The target is the nucleoside diphosphate kinase regulator from Alphaproteobacteria, possibly one domain of it: MSEKGRVRKMKEYSKKPRKPSIVIGKTDQERLNNLALVAAERFPEISDGLLLELERARVVADVSVPRNVVRMGSTVEYETDTGDARRVTLVFPRDADISEGKISILTPIGTALLGLAAGQAMNWAARDGRQHKLTVLTVS

The starting binder is a nanobody, numbered sequentially along its chain: EVKLVESGGGLVQPGGSLRLSCAASGSSEIMDIMGWYRQTPGKQRDLVADIIKDGKALYGDSVKGRFTISRDNTKNTVYLQMNSLKPEDTAVYYCYGALEGFNAYWGQGTQVTVSS

Co-folded model of the target and the binder:
Amino acid sequence: MSEKGRVRKMKEYSKKPRKPSIVIGKTDQERLNNLALVAAERFPEISDGLLLELERARVVADVSVPRNVVRMGSTVEYETDTGDARRVTLVFPRDADISEGKISILTPIGTALLGLAAGQAMNWAARDGRQHKLTVLTVS
Amino acid sequence: EVKLVESGGGLVQPGGSLRLSCAASGSSEIMDIMGWYRQTPGKQRDLVADIIKDGKALYGDSVKGRFTISRDNTKNTVYLQMNSLKPEDTAVYYCYGALEGFNAYWGQGTQVTVSS
């Protein structure tokens, strides 16, 4: 986590939009770090995206994660910048199933949702390269 | 809508072979991951094998060396060659496919039974 190899270039830092603060419980942080490392060889971009989110998160004891913050297993209602509302459950890859609304953490949307509180928004990049915004409405 | 259509299951004697196939239809995109999980009654699904678009495969420990996964990206189809089958391989085999990393679709399952 404290390795200097994750330092971003100053030019990139000054041009990127600020991301919202996120909170993550210690158990989720540990499990998700391990998941990202396992994914790194076959899915390096996805692994790097998740690791970057985990590095910027405030890690707290599991009991200290607020109820309105997205964690693994949360059911989240969110709204996109196109006005679409979605309801999904954030899961580990083994449990993913689009037909049941269960999305994997190892997806652009899944990674973007982790650690957000109700009312917070996050930018994410769609598969086509276009930037999108989601806003968390409810967490349960 | 993406649909996964499995074929190739059935009854086989120990030491025998079967070949499963699964085609993804309803998608203009090639699946990022395709593969197989299996499930016996009362247990959760276990990974058998999967393979990503560039051909890198991952195998469950219990099938390594006996099963071979491959895919044909032009047909959006995955194949599982199962050799040296054992009674312990008896299960429902579910095709699995994912887009956008791990947004998963599941087949309805095909029964494989290894019995003398």

All structures and outcomes here are computed predictions, untested by experiment.

What does p.Glu29Asp + p.Glu100Pro + p.Gly101Tyr do to the binder? In CDR1, Glu29 forms a salt bridge with target Arg127. In CDR3, Glu100 rests against that arginine, while Gly101 only grazes the target.

Result: Predicted binding is stronger, and this mutant becomes the current lead. Tyr101 packs against target Phe43, Glu45, Ile46, Thr107, Pro108 and Arg127 and hydrogen-bonds to Glu45. Asp29 makes no lasting contact, and Pro100 very little. Elsewhere, binder Asp32 gains packing on target Phe43, binder Arg45 gains a backbone hydrogen bond to target Arg94, and binder Lys56 loses one to target Arg42. The ring plausibly fills space that glycine leaves empty, though this mutant cannot separate the three mutations.

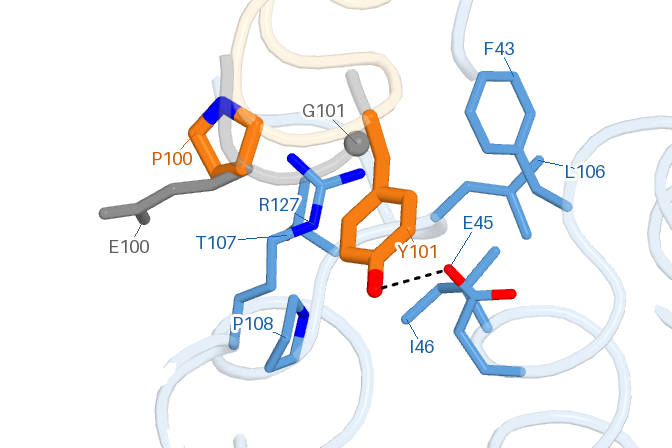
Mutations p.Gly101Tyr and p.Glu100Pro near target Phe43, Glu45 and Arg127, with old side chains gray, new ones orange and target residues blue. Each close-up shows one of several predicted models, with close polar atoms joined by dashes; the text follows the consensus of the predictions, so the two can differ.

How does p.Tyr101Arg + p.Phe102Trp + p.Tyr105Ile compare? Beside the broad contacts of Tyr101, CDR3 sets Phe102 against target Phe43, Pro93 and Leu106, and Tyr105 against target Ile98.

Result: The combination is computed to be strongly unfavorable, with no reliable binding pose. Arginine may be repelled by target Arg127, or tryptophan may be too bulky.

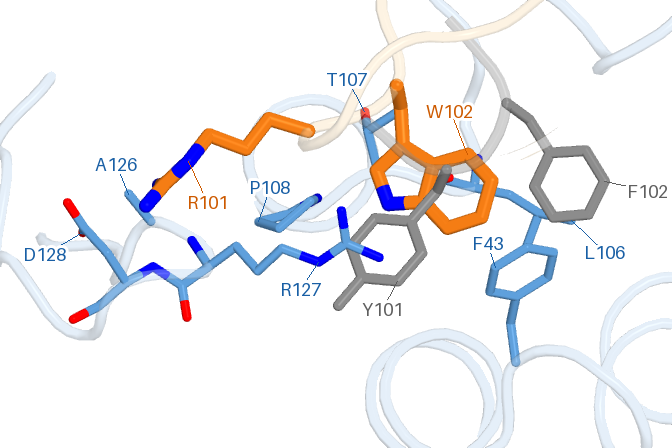
Mutations p.Phe102Trp and p.Tyr101Arg, overlaid on the lead's pose near target Phe43, Leu106 and Arg127.

What about p.Phe102Tyr alone, which adds a hydroxyl to the ring lying against target Phe43, Pro93 and Leu106?

Result: This mutation is computed to be favorable and is carried into the current lead. Tyr102 keeps the same partners, so the ring presumably still suits this nonpolar patch. Its own contacts do not explain the gain.

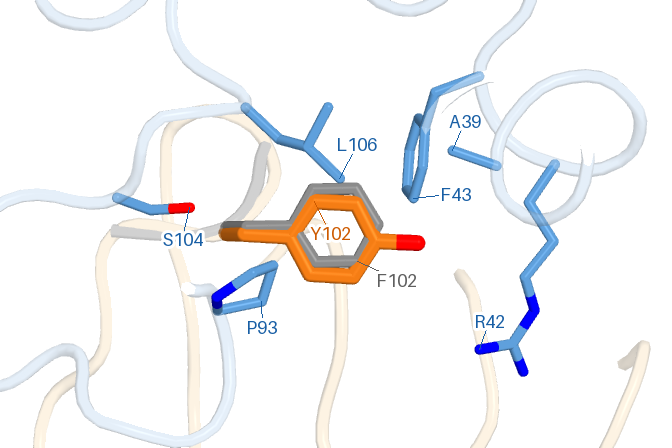
Mutation p.Phe102Tyr near target Phe43, Pro93 and Leu106.

What follows from p.Asp32Ile + p.Leu58Met + p.Tyr105His? Asp32 in CDR1 touches target Phe43 and forms a salt bridge with Arg127. Leu58 in CDR2 leans on target Arg42, and Tyr105 on target Ile98.

Result: Predicted binding is much weaker, and the mutant cannot be placed with confidence. Isoleucine cannot form the salt bridge, one possible cause among three.

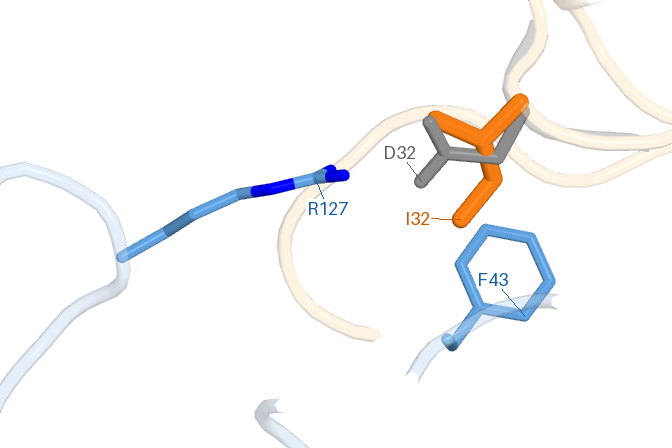
Mutation p.Asp32Ile, overlaid on the lead's pose beside target Phe43 and Arg127.

How does p.Asp50Gln + p.Tyr101Trp + p.Asn103Phe fare? Asp50 in CDR2 pairs with the charge of target Arg42, and in the current lead Tyr101 hydrogen-bonds to both target Glu45 and Arg127. Asn103 in CDR3 touches target Ile98 and Thr107 and hydrogen-bonds to the backbone of Ser104.

Result: The set is computed to be highly unfavorable, and no dependable pose emerges. Each mutation removes a group that makes a polar contact, so any could contribute.

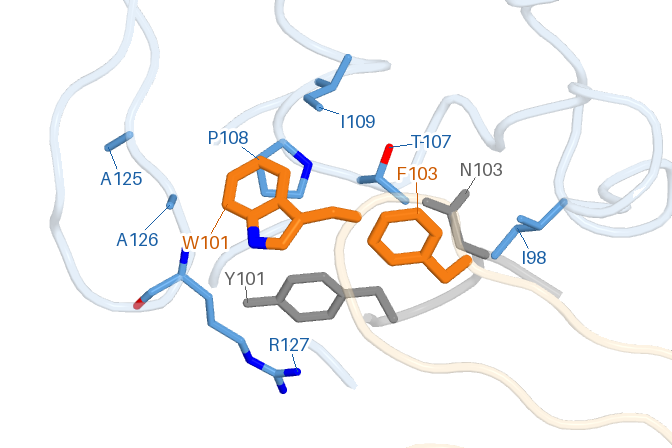
Mutations p.Tyr101Trp and p.Asn103Phe, overlaid on the lead's pose near target Ile98, Thr107 and Arg127.

What happens with p.Tyr101Gly, which restores the starting residue where tyrosine touches target Phe43, Glu45, Ile46, Pro108 and Arg127?

Result: Predicted binding is far weaker, with no trustworthy pose. This single mutation isolates Tyr101, suggesting that the current lead relies on its packing, its hydrogen bonds or both.

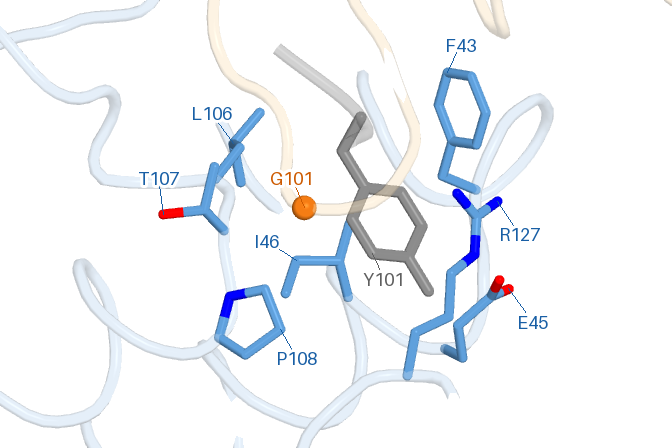
Mutation p.Tyr101Gly, overlaid on the lead's pose near target Phe43, Glu45 and Arg127.

What is the effect of p.Ile52Leu, at a CDR2 residue nestled against target Arg42 and Phe43?

Result: The swap is computed to be very unfavorable. Leu52 still reaches Arg42 but loses Phe43. The two side chains are equal in size, so the position of the branch probably matters.

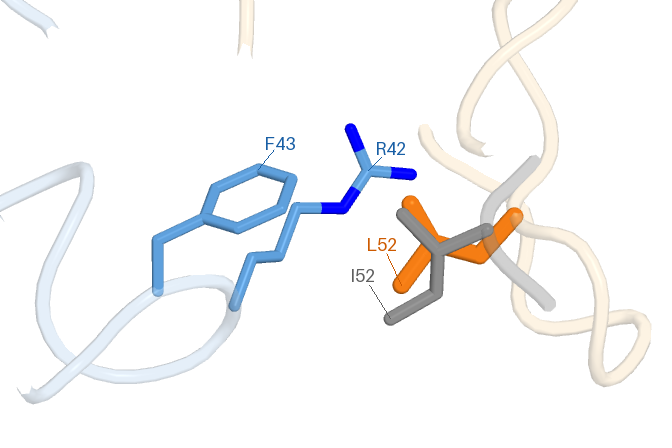
Mutation p.Ile52Leu beside target Arg42 and Phe43.

Where does p.Asp32Gly + p.Lys56Gly + p.Ala104Val leave the binder? Asp32 pairs with target Arg127, and Lys56 in CDR2 again has its backbone hydrogen bond to target Arg42. Ala104 in CDR3 touches target Ala96 and bonds backbone to backbone with Ile98.

Result: Predicted binding is much weaker, and the pose is uncertain. Glycines may loosen the loops, the salt bridge cannot form, and valine may crowd a close backbone approach.

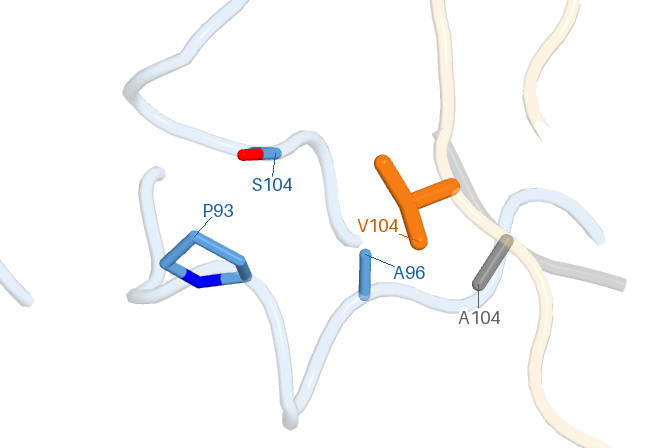
Mutation p.Ala104Val near target Pro93, Ala96 and Ser104.

What does p.Tyr101Val do, putting a small branched side chain where the ring spans target Phe43, Ile46 and Pro108?

Result: Valine is computed to be strongly unfavorable and gives no convincing pose. Being nonpolar seems insufficient here, since valine lacks both the reach and the hydroxyl of tyrosine.

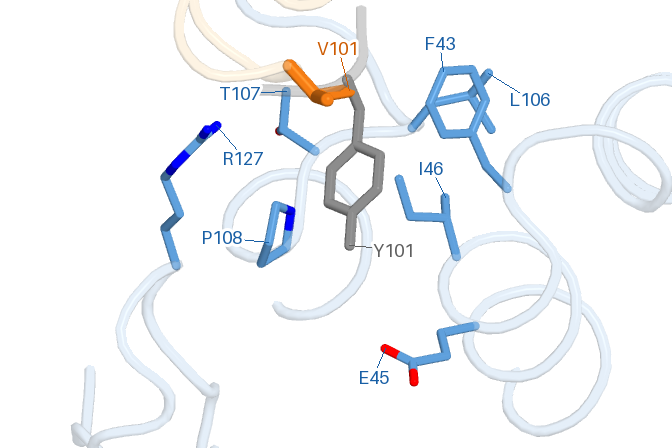
Mutation p.Tyr101Val near target Phe43, Ile46 and Pro108.

And p.Leu58Arg + p.Tyr101Asn + p.Tyr102Ile? Leu58 contacts target Arg42, while the two tyrosines both rest on target Phe43.

Result: Predicted binding is far weaker, without a credible pose. Losing both rings may strip away too much packing, and the new arginine could repel target Arg42.

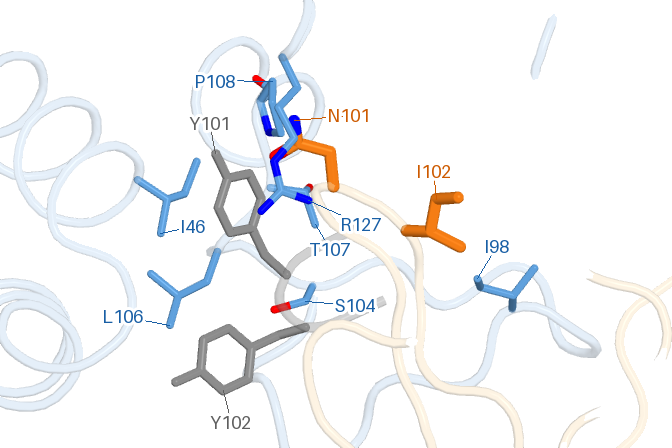
Mutations p.Tyr101Asn and p.Tyr102Ile, overlaid on the lead's pose near target Ile46, Leu106 and Arg127.

How does the binder respond to p.Asn103Leu? The asparagine lies against target Ile98 and Thr107 and hydrogen-bonds to the Ser104 backbone.

Result: On its own, this mutation is computed to be highly unfavorable, leaving no reliable pose. Leucine is similar in size but has no amide, which suggests that the hydrogen bond matters.

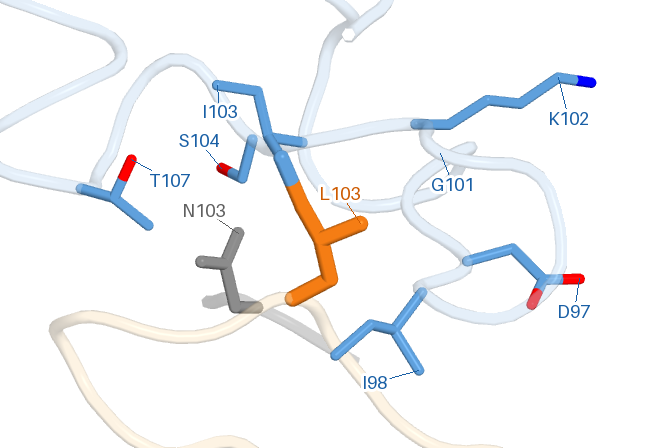
Mutation p.Asn103Leu near target Ile98, Ser104 and Thr107.

What comes of p.Tyr101Trp + p.Tyr102Ile + p.Tyr105Pro? These CDR3 tyrosines contact, respectively, target Glu45 and its neighbors, the patch around target Leu106, and target Ile98.

Result: Predicted binding is much weaker, and the mutant finds no clear placement. Both central side chains change shape, and proline could distort the loop's backbone.

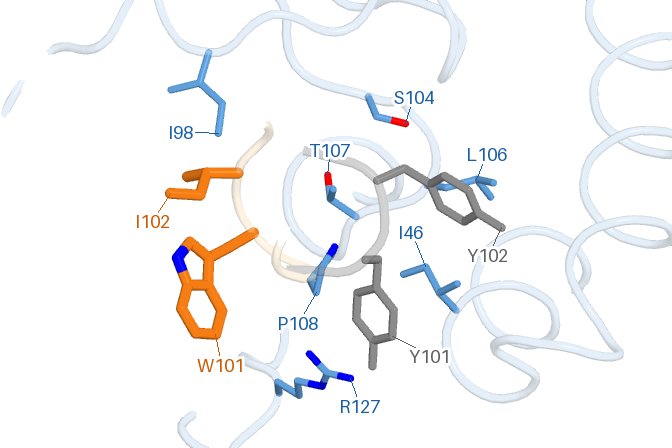
Mutations p.Tyr101Trp and p.Tyr102Ile, overlaid on the lead's pose near target Ile46, Leu106 and Pro108.

What about p.Asp32Tyr + p.Lys56Arg + p.Leu58Glu, all outside CDR3? Asp32 meets target Phe43 and Arg127, while Lys56 and Leu58 both contact target Arg42.

Result: Together they are computed to be very unfavorable, with the pose unresolved. Glutamate could in principle pair with Arg42, but any benefit may be outweighed by losing the Asp32 charge or the Leu58 packing.

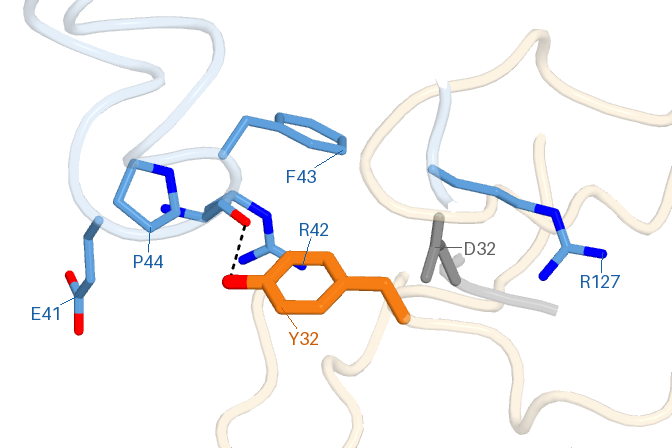
Mutation p.Asp32Tyr near target Arg42, Phe43 and Arg127.

How does p.Asp32Gln + p.Lys56Gln + p.Tyr101Phe compare? Asp32 and the Tyr101 hydroxyl both engage target Arg127, and Lys56 has its backbone hydrogen bond to target Arg42.

Result: Predicted binding is far weaker, and no firm pose is found. Phenylalanine keeps the ring but cannot hydrogen-bond to target Glu45 or Arg127. Because the Asp32 charge also goes, the hydroxyl's share is unknown.

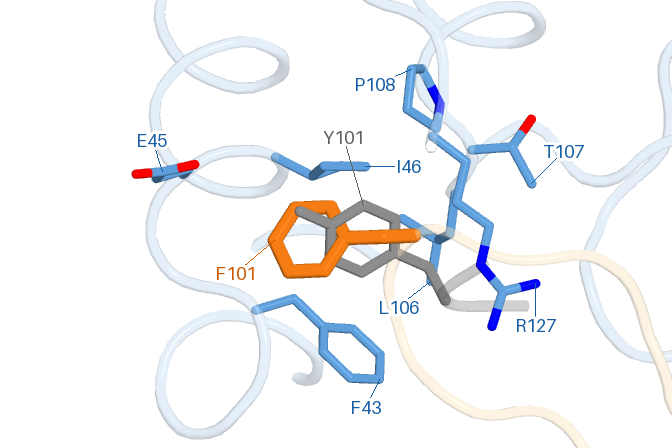
Mutation p.Tyr101Phe near target Phe43, Glu45 and Arg127.

What happens with p.Leu58Lys + p.Tyr101Gly + p.Tyr102Trp? Leu58 sits against target Arg42, Tyr101 against target Ile46 and its neighbors, and Tyr102 against target Phe43, Pro93 and Leu106.

Result: This mutant is computed to be strongly unfavorable and lacks a dependable pose. Glycine at 101 has that effect alone, so little can be inferred about the other two mutations.

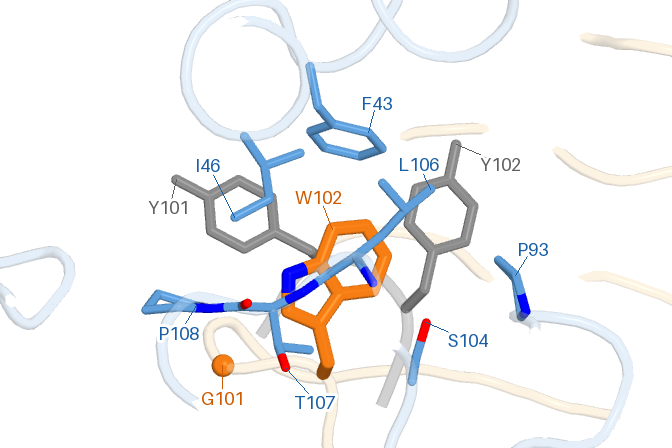
Mutations p.Tyr102Trp and p.Tyr101Gly, overlaid on the lead's pose near target Phe43, Pro93 and Leu106.

What does p.Asp32Ser + p.Tyr101Lys + p.Tyr102Arg do? All three existing residues touch target Phe43, and Asp32 and Tyr101 also engage target Arg127.

Result: Predicted binding is much weaker, with no reliable pose. Removing an acid and adding two positive charges probably suits neither Arg127 nor the nonpolar surface nearby.

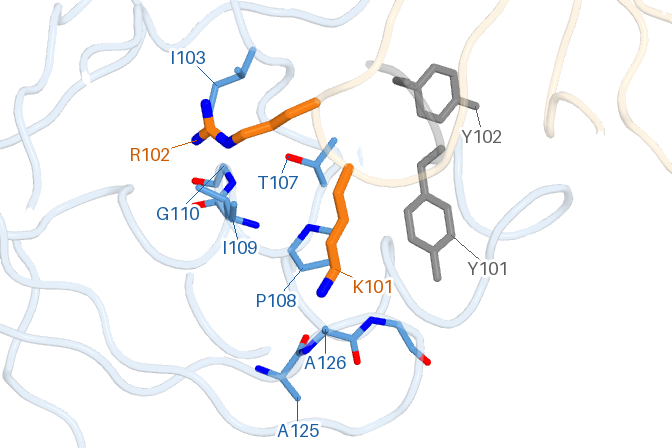
Mutations p.Tyr102Arg and p.Tyr101Lys, overlaid on the lead's pose near target Thr107, Pro108 and Arg127.

The best design overall carries p.Glu29Asp + p.Glu100Pro + p.Gly101Tyr + p.Phe102Tyr. Its predicted binding is far stronger than that of the starting nanobody, and its interface is modelled with moderate confidence.

Its sequence is: EVKLVESGGGLVQPGGSLRLSCAASGSSDIMDIMGWYRQTPGKQRDLVADIIKDGKALYGDSVKGRFTISRDNTKNTVYLQMNSLKPEDTAVYYCYGALPYYNAYWGQGTQVTVSS

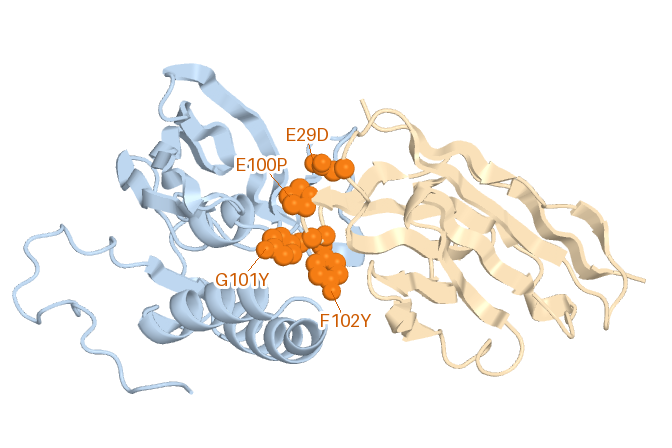
The final complex, with the target pale blue, the binder pale orange and side chains that differ from the start as orange spheres.

For this target, the predictions favor two adjacent CDR3 tyrosines against Phe43 and its surroundings. Binder Tyr101 combines broad packing with hydrogen bonds to target Glu45 and Arg127, while Tyr102 covers target Pro93 and Leu106. Single mutations also support asparagine at binder position 103, bonded to the target's Ser104 backbone, and isoleucine at 52, reaching target Phe43.

The modelled contacts further suggest keeping binder Asp32 and Asp50 opposite target Arg127 and Arg42, Leu58 against Arg42, and a small Ala104 followed by Tyr105 along target Ala96 and Ile98, although these positions change only in combinations. The predictions argue against shrinking residue 101 or putting leucine at 52 or 103 and, less directly, against removing those acids or placing positive charges near the target's arginines.